# Side-chain changes in a minibinder directed at an acyltransferase

The target was an acyltransferase from Actinomycetes, or possibly one domain of it.

Target sequence: MKIKSKRSLRMHEFSVIDDDCYIDARSTKGVHLMEASRLGKRGILTTTSKLSLVGVGFRLGARSGVGDYFHIGCSGGVDIGSDVIIGPYLTIHSQEHLYADRDIPIRQQGTRQQEVTIANDCWLGARVTLLAGTSLGPRTIVAAGAVVSGTHAGNEILGGIPAKKIRSI

Starting binder sequence: QNEERALEQRFRQFAYRLVAVDREASRYWEQGNRAGAQRLVEEAMQALEREFGGAADKDLYDLLRADILFMMERFQ

Co-folded model of the target and the binder:
């Protein structure tokens, strides 16, 4: 396991980071694992996209778990509530490239950071991708393999690419 | 409504069991006990079918089944 900027990592009682994770905690809000929360093994959590830029940070609420092999980009901030179940291979992007200027290569147009939030009691299946700015309301269920963007009110099942409401619950 | 909530809670409890299965199977696999890891994941699939086969909520069933299938792929 490799942890950078340990001073910015706060682990509460019974929280766990499983084996072989890479954690870069360098961030303005820090990386917080609340009571009994868990990060699975061999995941990558980064808080910056460049060494010169300090990202916002990460919070995993009480009793919430993220499965193995996650890749979480926290430069725009990632806030996961309590009692959340997340399967393996989670991908979260909290930044995106700008591309509106047709005269400049995309790699030269910069990025925009947007926080990703998952409210309490959500349940994400395996291999879900959350794009920058995604907001999942309470008790949102996300089918395996979905790619999610935008704001979702909660009490619903989402699926597909791009993810859409399948039904209310 | 209470019946739908109760069924959802059964699925959620099974999801917690899958977290434990994934963790234990991964440890067996890493320690060289490949057959033990594979057996745990196969037993989880059998349990899903036994406990939820014919269940009214296909979406939640498929969500759990997909999680198990990803575990099976990983432990081959």

Every structure and effect on binding described here came from computation, not experiment.

## 1. Design with D22K, E30Q and D59Y

Three acidic binder residues were replaced: D22 and E30 in helix 1, and D59 in helix 3. The starting design could not be placed reliably on the target, so their contacts were unknown.

Under these changes, predicted binding was worse. The variant also lacked a reliable placement, leaving no contacts to explain the decline. The starting design remained the incumbent.

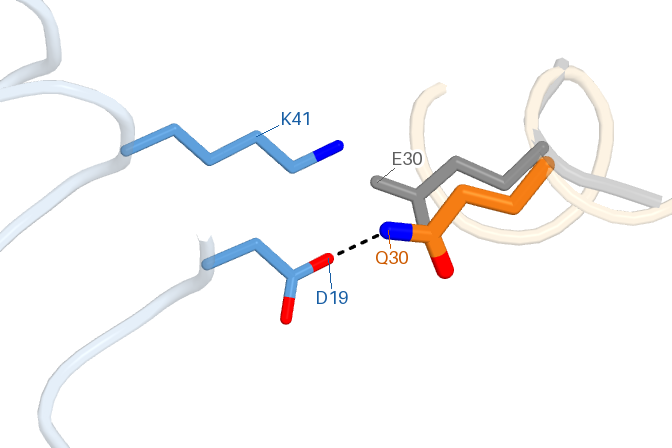
E30Q near target D19 and K41, with the old binder laid onto the new pose; in the close-ups, old side chains are gray, new ones orange and target residues blue. Each close-up shows one of several predicted models, with close polar atoms joined by dashes; the text goes by what most predictions agree on, which may be fewer bonds.

## 2. Design with A15V and A66Q

Binder A15 in helix 1 became valine, and A66 in helix 3 became glutamine. Neither alanine had assignable contacts.

Predicted target engagement improved, and this design became the incumbent. The binder now adopted a defined pose, with V15 against target loop residues I85 and W123, and Q66 grazing target A144. Valine's larger nonpolar surface may have helped to seat helix 1, although the two changes were not tested separately.

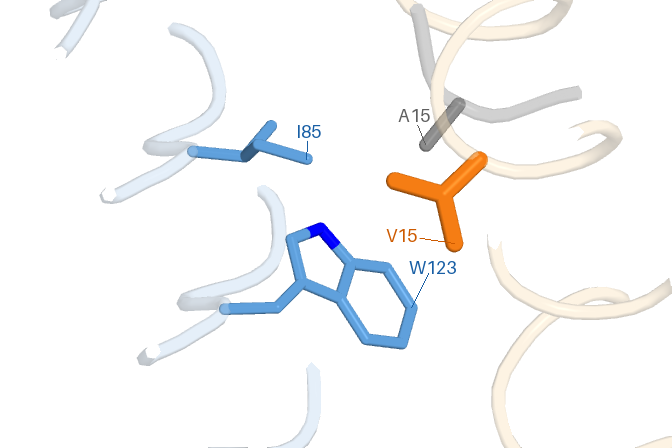
A15V with target I85 and W123.

## 3. Design with E30W and D67I

Binder E30 lay against target K41 and formed a salt bridge with target R42. Binder D67, in helix 3, hydrogen-bonded to the backbone of target A126. Both were given hydrophobic side chains.

Predicted affinity was lowered sharply, and design 2 was kept. No dependable pose remained. Tryptophan cannot form a salt bridge and an isoleucine side chain cannot hydrogen-bond, so the loss of either polar anchor could have been responsible.

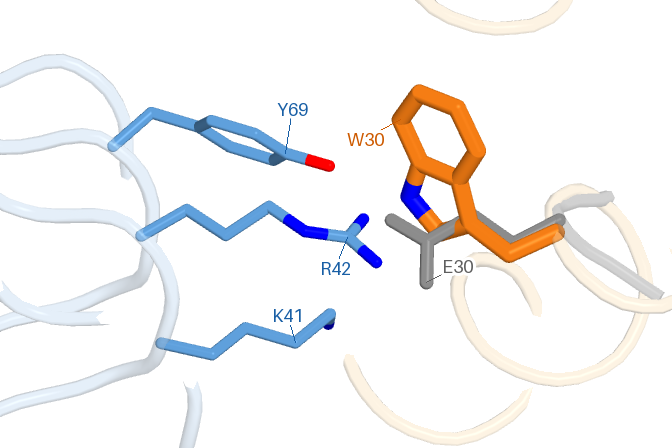
E30W with target K41, R42 and Y69, the variant laid onto the earlier design's pose.

## 4. Design with F11W, E30Y and D67V

Binder F11, in helix 1, rested on target W123 and the strand residue I141. It was enlarged to tryptophan, while E30 (beside target K41 and R42) and D67 (bonded to target A126) lost their carboxylates.

The variant showed a large loss of predicted affinity and was discarded. Its position on the target was uncertain. Removal of the same two acids as in design 3 offered a sufficient explanation, so little could be concluded about F11W.

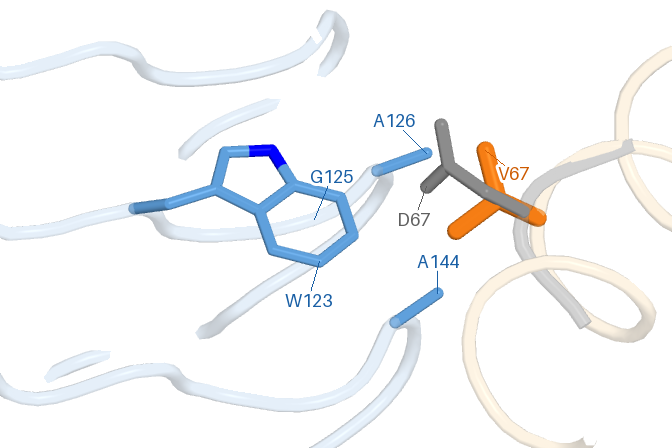
D67V with target W123, G125, A126 and A144, the variant laid onto the earlier design's pose.

## 5. Design with R12K, Y16L and R23Q

All three changes fell in helix 1. Binder R12 paired with target D121 but lay near the like-charged target R139. Y16 leaned on target I85, and R23 pressed against another target arginine, R38.

Modelled binding was essentially preserved, and design 2 stayed the incumbent. K12 lost the salt bridge yet remained close to R139, while L16 and Q23 only brushed their partners. The bridge from binder E30 to target R42 also disappeared. Relief of repulsion at R38 may have offset these losses, or the lost contacts may have mattered little.

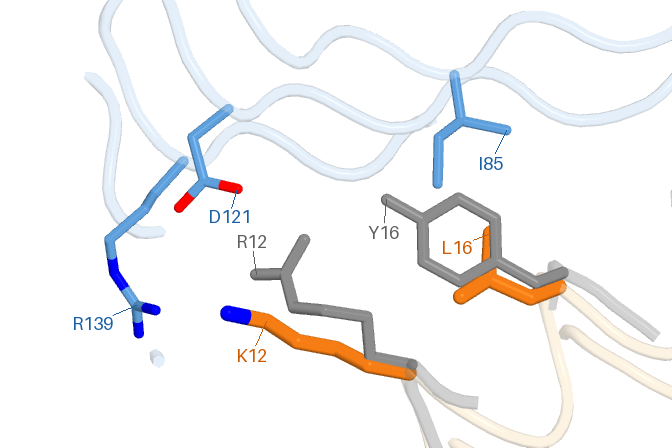
R12K and Y16L with target I85, D121 and R139.

## 6. Design with F11R, V15R and R27W

Arginines replaced binder F11, which contacted target W123 and I141, and V15, which contacted target I85 and W123. R27, also in helix 1, had no persistent partner and became tryptophan.

The predicted effect on binding was strongly negative, and the changes were dropped. The binder could no longer be positioned with confidence. Two charged side chains were probably a poor match for this hydrophobic patch, where burial would strip them of water.

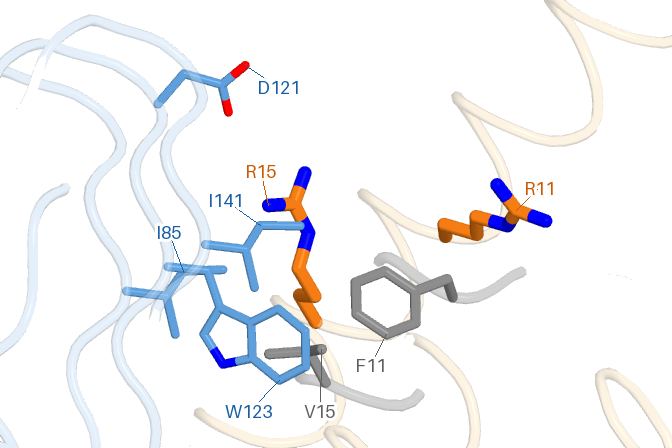
V15R and F11R with target I85, D121, W123 and I141.

## 7. Design with R12W, L63V and D67E

Binder R12 bridged to target D121, close to R139. In helix 3, L63 touched target W123, I141, A143 and I157, and D67 bonded to the backbone of target A126.

Under these changes, predicted binding was about the same, so design 2 was retained. W12 lay on W123 and I141, while V63 kept only W123 and I157. E67 preserved the hydrogen bond and reached target W123 and G125. Elsewhere, binder E30 approached the like-charged target D68, and binder R23 and R74 parted from target R38 and Y89, respectively. Gains and losses may have cancelled.

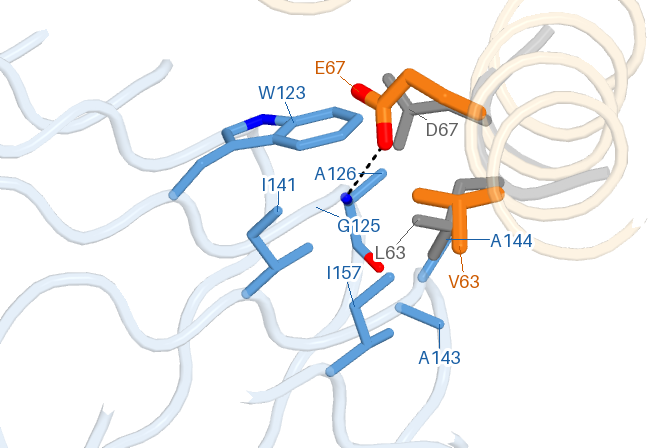
L63V and D67E with target W123, G125, A126, I141, A143, A144 and I157.

## 8. Design with F11W and E30K

Binder F11, seated on target W123 and I141, became tryptophan. E30, which faced target K41 and R42, had its charge reversed.

Computed target engagement was greatly reduced, and the incumbent was unchanged. No trustworthy pose emerged. A lysine facing two basic residues would be expected to repel them, though crowding by the larger ring at position 11 could also have contributed.

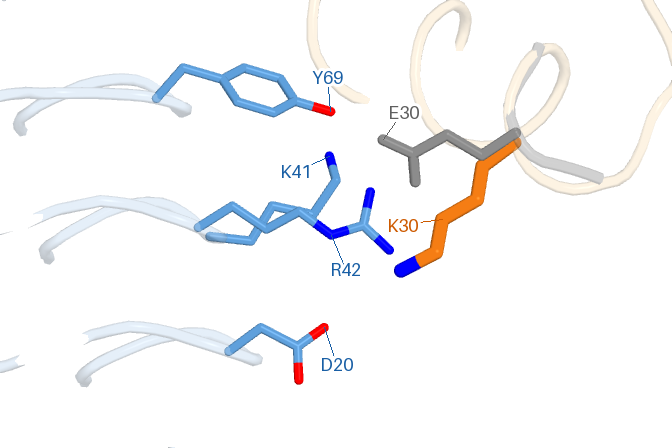
E30K with target D20, K41, R42 and Y69, the variant laid onto the earlier design's pose.

## 9. Design with S26E, L60F and Q66L

Binder S26, in helix 1, hydrogen-bonded to target K41. In helix 3, L60 made light contact with target I157 and R167, and Q66 with target A144.

Predicted affinity was neither appreciably raised nor lowered, and the changes were not adopted. E26 formed a salt bridge with K41 and a hydrogen bond with target Y69. L66 settled against A144, while F60 only skimmed target I141, I157 and R167. The added contacts did not explain the lack of a gain.

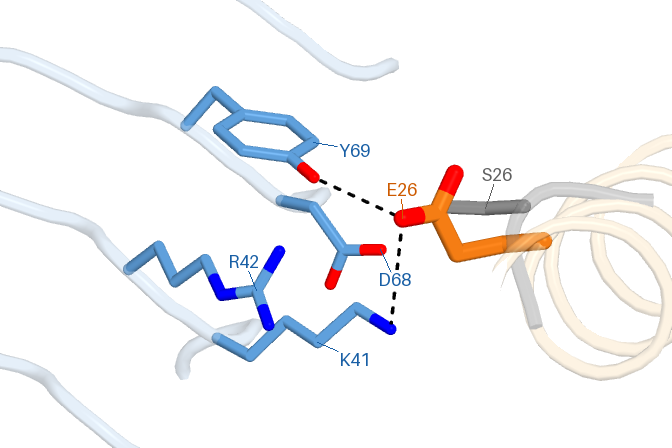
S26E with target K41, R42, D68 and Y69.

## 10. Design with F11G and R12A

Two neighboring binder side chains were truncated: F11, which covered target W123 and I141, and R12, which paired with target D121.

The variant suffered a large predicted loss of affinity, leaving design 2 in place. Its pose was undefined. Because designs 5 and 7 had tolerated losing the R12 salt bridge, F11G was the likelier cause. Glycine removes the aromatic contact and also tends to destabilize helices.

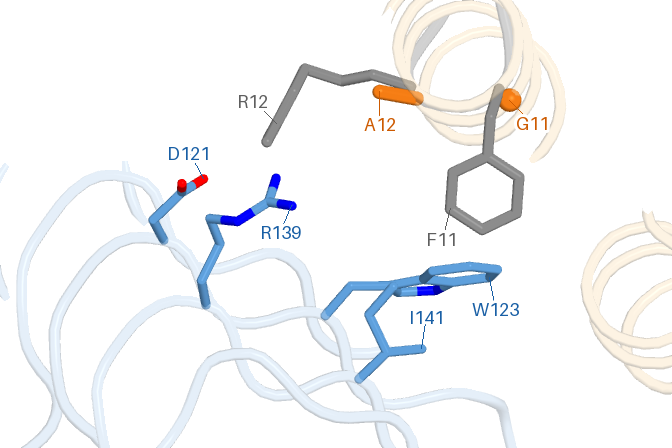
F11G and R12A with target D121, W123, R139 and I141.

## 11. Design with D57R and R74K

Binder D57, in the loop before helix 3, formed a salt bridge with target strand residue R167. Binder R74, near the end of that helix, lay against target Y89.

Predicted binding was severely diminished, and the variant was set aside. It had no reliable placement. Turning an attraction to R167 into a repulsion seemed the more probable cause, although the milder R74K change could not be excluded.

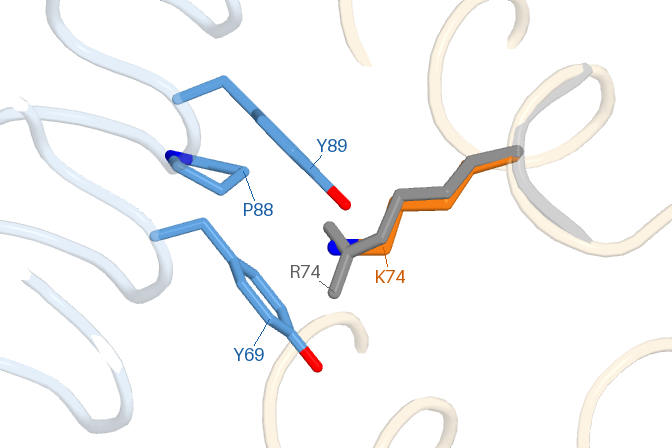
R74K with target Y69, P88 and Y89, the variant laid onto the earlier design's pose.

## 12. Design with R12W, Y16R and E30D

In helix 1, binder R12 paired with target D121 near R139, Y16 rested on target I85, and E30 contacted target K41 while bridging to R42.

The effect on modelled binding was positive, and this design became the incumbent. W12 covered target W123 and I141, and the shorter D30 formed salt bridges with both K41 and R42. R16 only grazed I85, while binder D67 gained contact with W123. Better charge pairing and wider hydrophobic coverage may both have helped, although R12W had brought no net gain alongside other changes in design 7.

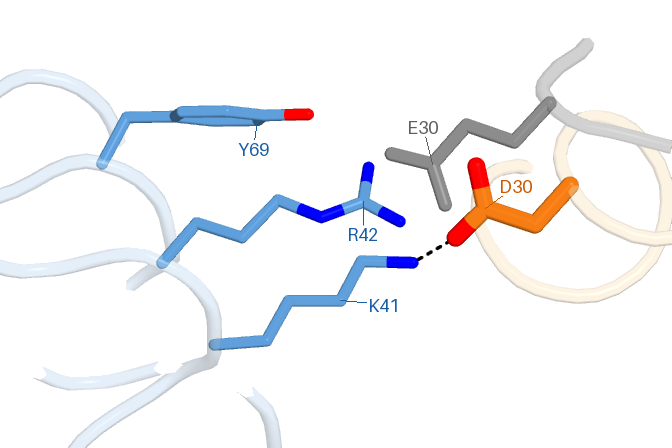
E30D with target K41, R42 and Y69.

## 13. Design with L63A and F70S

Two large helix 3 side chains were shortened. Binder L63 touched target W123, I141, A143 and I157, and F70 spanned target A126, R127, A144 and G145.

Under these changes, predicted binding was worse, and design 12 was kept. A63 retained only faint contact with W123 and I141, and S70 with A126 and R127. Binder R74 lost target Y69 and its salt bridge to target D68. Binder Q66 gained a hydrogen bond to the A144 backbone, and binder D22 moved away from D68, but these apparently could not compensate for the lost nonpolar surface.

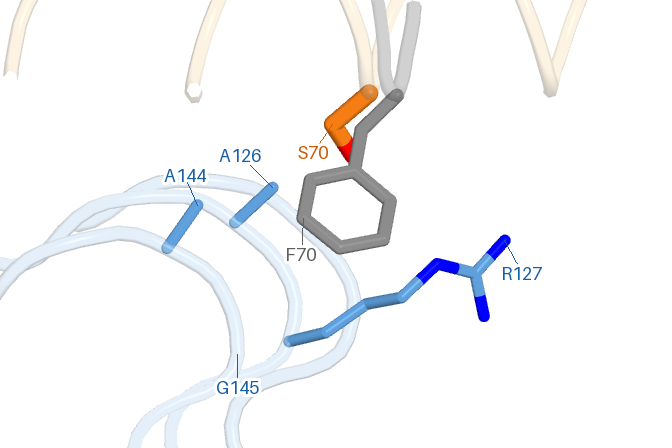
F70S with target A126, R127, A144 and G145.

## 14. Design with E4Q and D67E

Binder E4, early in helix 1, had no lasting target contact. D67 touched target W123 and hydrogen-bonded to the backbone of A126.

Predicted target engagement improved, and both changes were carried forward. Q4 likewise found no partner. E67 kept the hydrogen bond and lay along target W123, G125 and A126, while binder F70 lost target G145. The extra methylene plausibly fitted this loop more closely, although D67E was never tested alone and design 7, which included it, had shown no gain.

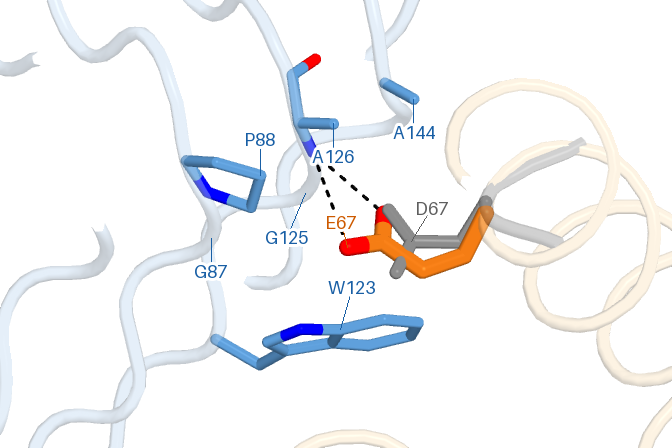
D67E with target G87, P88, W123, G125, A126 and A144.

## 15. Design with V19D and L63V

Binder V19, in helix 1, only just reached target I85. L63 contacted target W123, I141, A143 and I157.

Relative to design 14, predicted affinity was raised, making this the incumbent. D19 sat more fully against I85, and V63 kept W123 and A143. Binder R74 shifted from target Y69 to P88. The contacts did not readily explain the gain, since aspartate is an unusual partner for isoleucine and valine touched fewer residues than leucine had.

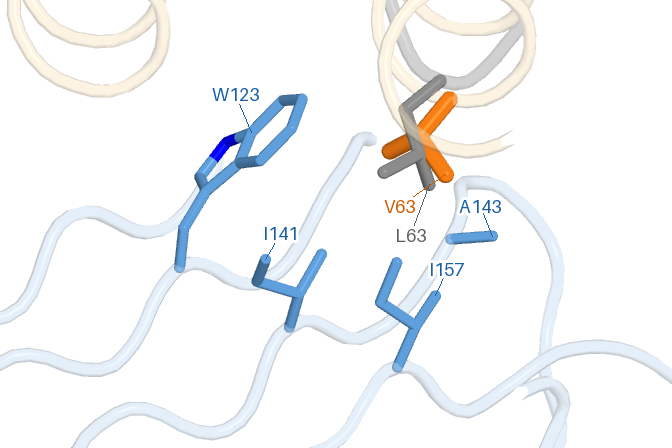
L63V with target W123, I141, A143 and I157.

## 16. Design with E8M, R16Q and M71Q

In helix 1, binder E8 formed a salt bridge with target R139, and R16 brushed target I85. M71, in helix 3, had no consistent partner.

The variant gave a gain in predicted affinity and replaced design 15 as the incumbent. M8 exchanged the salt bridge for contact with target I169, Q16 still brushed I85, and Q71 made no regular contact. Methionine may have extended the hydrophobic interface, though the two glutamines could have shared in the effect.

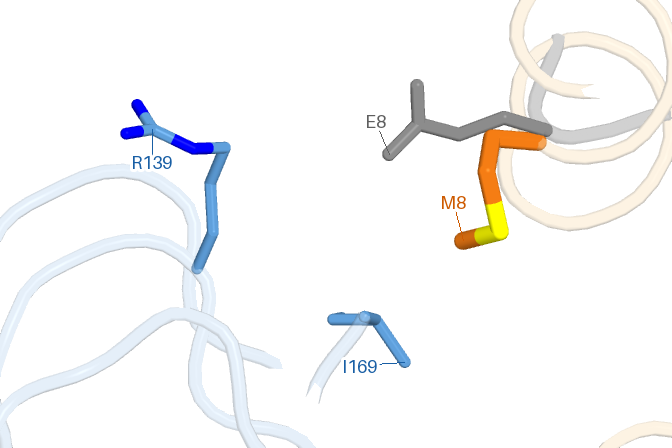
E8M with target R139 and I169.

## 17. Design with M8E, R23W and L64G

Binder M8, which touched target I169, reverted to glutamate. R23 lay against the like-charged target R38, and L64, in helix 3, rested on target W123.

Computed binding was greatly diminished, and design 16 was retained. E8 still touched I169 and bridged to target R167, W23 contacted target R38, G40 and G67, and binder D59 gained target I166. However, G64 lost contact with the target, and binder F11, W12 and V15 parted from target I141, C122 and I85, respectively. Glycine may have left a cavity and weakened helix 3, loosening the hydrophobic center.

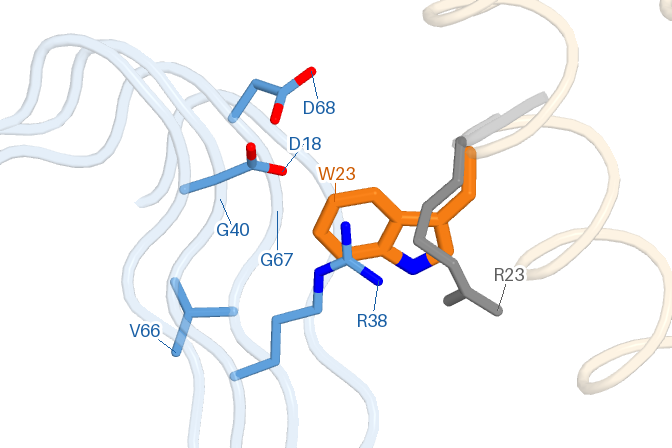
R23W with target D18, R38, G40, V66, G67 and D68.

## 18. Design with D19E and L60F

Binder D19, against target I85, was lengthened by one methylene. L60, in light contact with target I157 and R167, became phenylalanine.

The predicted effect on binding was strongly negative, and neither change was kept. E19 still touched I85, F60 lay on target I157 and I169, and binder R74 gained target Y89. Binder W12, R23 and F70 lost target C122, R38 and P88, respectively. The added bulk may have shifted the binder, but L60F had been tolerated in design 9, so the cause could have been D19E or the altered surroundings.

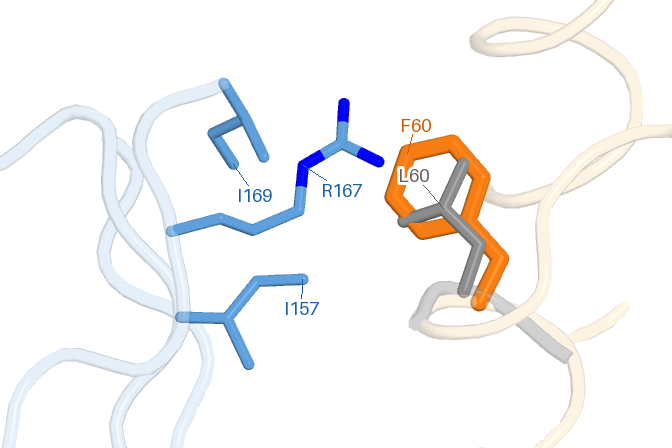
L60F with target I157, R167 and I169.

## Final design and preferences of the target

Design 16 was the best overall, with a confidently modelled interface and far better predicted binding than the start. It carried E4Q, E8M, R12W, A15V, Y16Q, V19D, E30D, L63V, A66Q, D67E and M71Q.

Final binder sequence: QNEQRALMQRFWQFVQRLDAVDREASRYWDQGNRAGAQRLVEEAMQALEREFGGAADKDLYDVLRQEILFQMERFQ

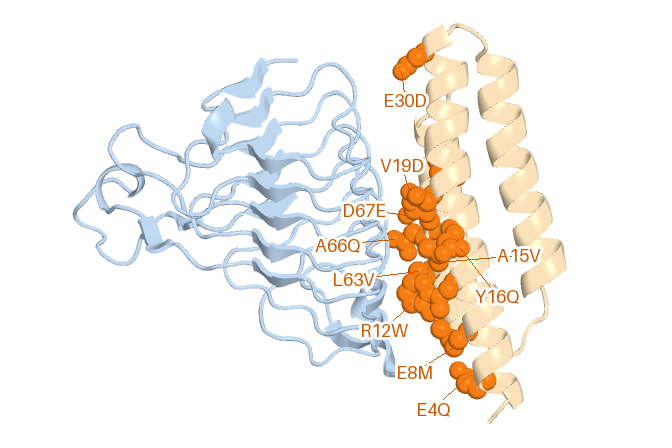
The final complex, with the target pale blue, the binder pale orange and side chains that differ from the start shown as orange spheres.

Because changes came in groups, preferences at single positions were inferred. The predictions favored hydrophobic coverage of target W123 and its neighbors I85, I141 and A143, supplied by aromatic binder F11 and W12 and aliphatic V15, V63 and L64. Binder M8 extended this surface to target I169, and F70 covered target P88, Y89, A126 and R127.

Around this center, the predictions favored acidic binder side chains: D30 facing target K41 and R42, D57 and D59 facing target R167, and E67 hydrogen-bonded to the backbone of target A126. Binder S26 added hydrogen bonds to target K41 and D68, Q66 bonded to the target A144 backbone, and R74 paired with D68. Aspartate at binder position 19 was also preferred, for unclear reasons.

The predictions disfavored designs that removed or reversed the negative charge at binder positions 30, 57 or 67, placed arginine at 11 and 15, or cut hydrophobic residues at 11, 63, 64 or 70 down to glycine, alanine or serine. Added contacts were no guarantee of better predicted binding, particularly when the hydrophobic center loosened.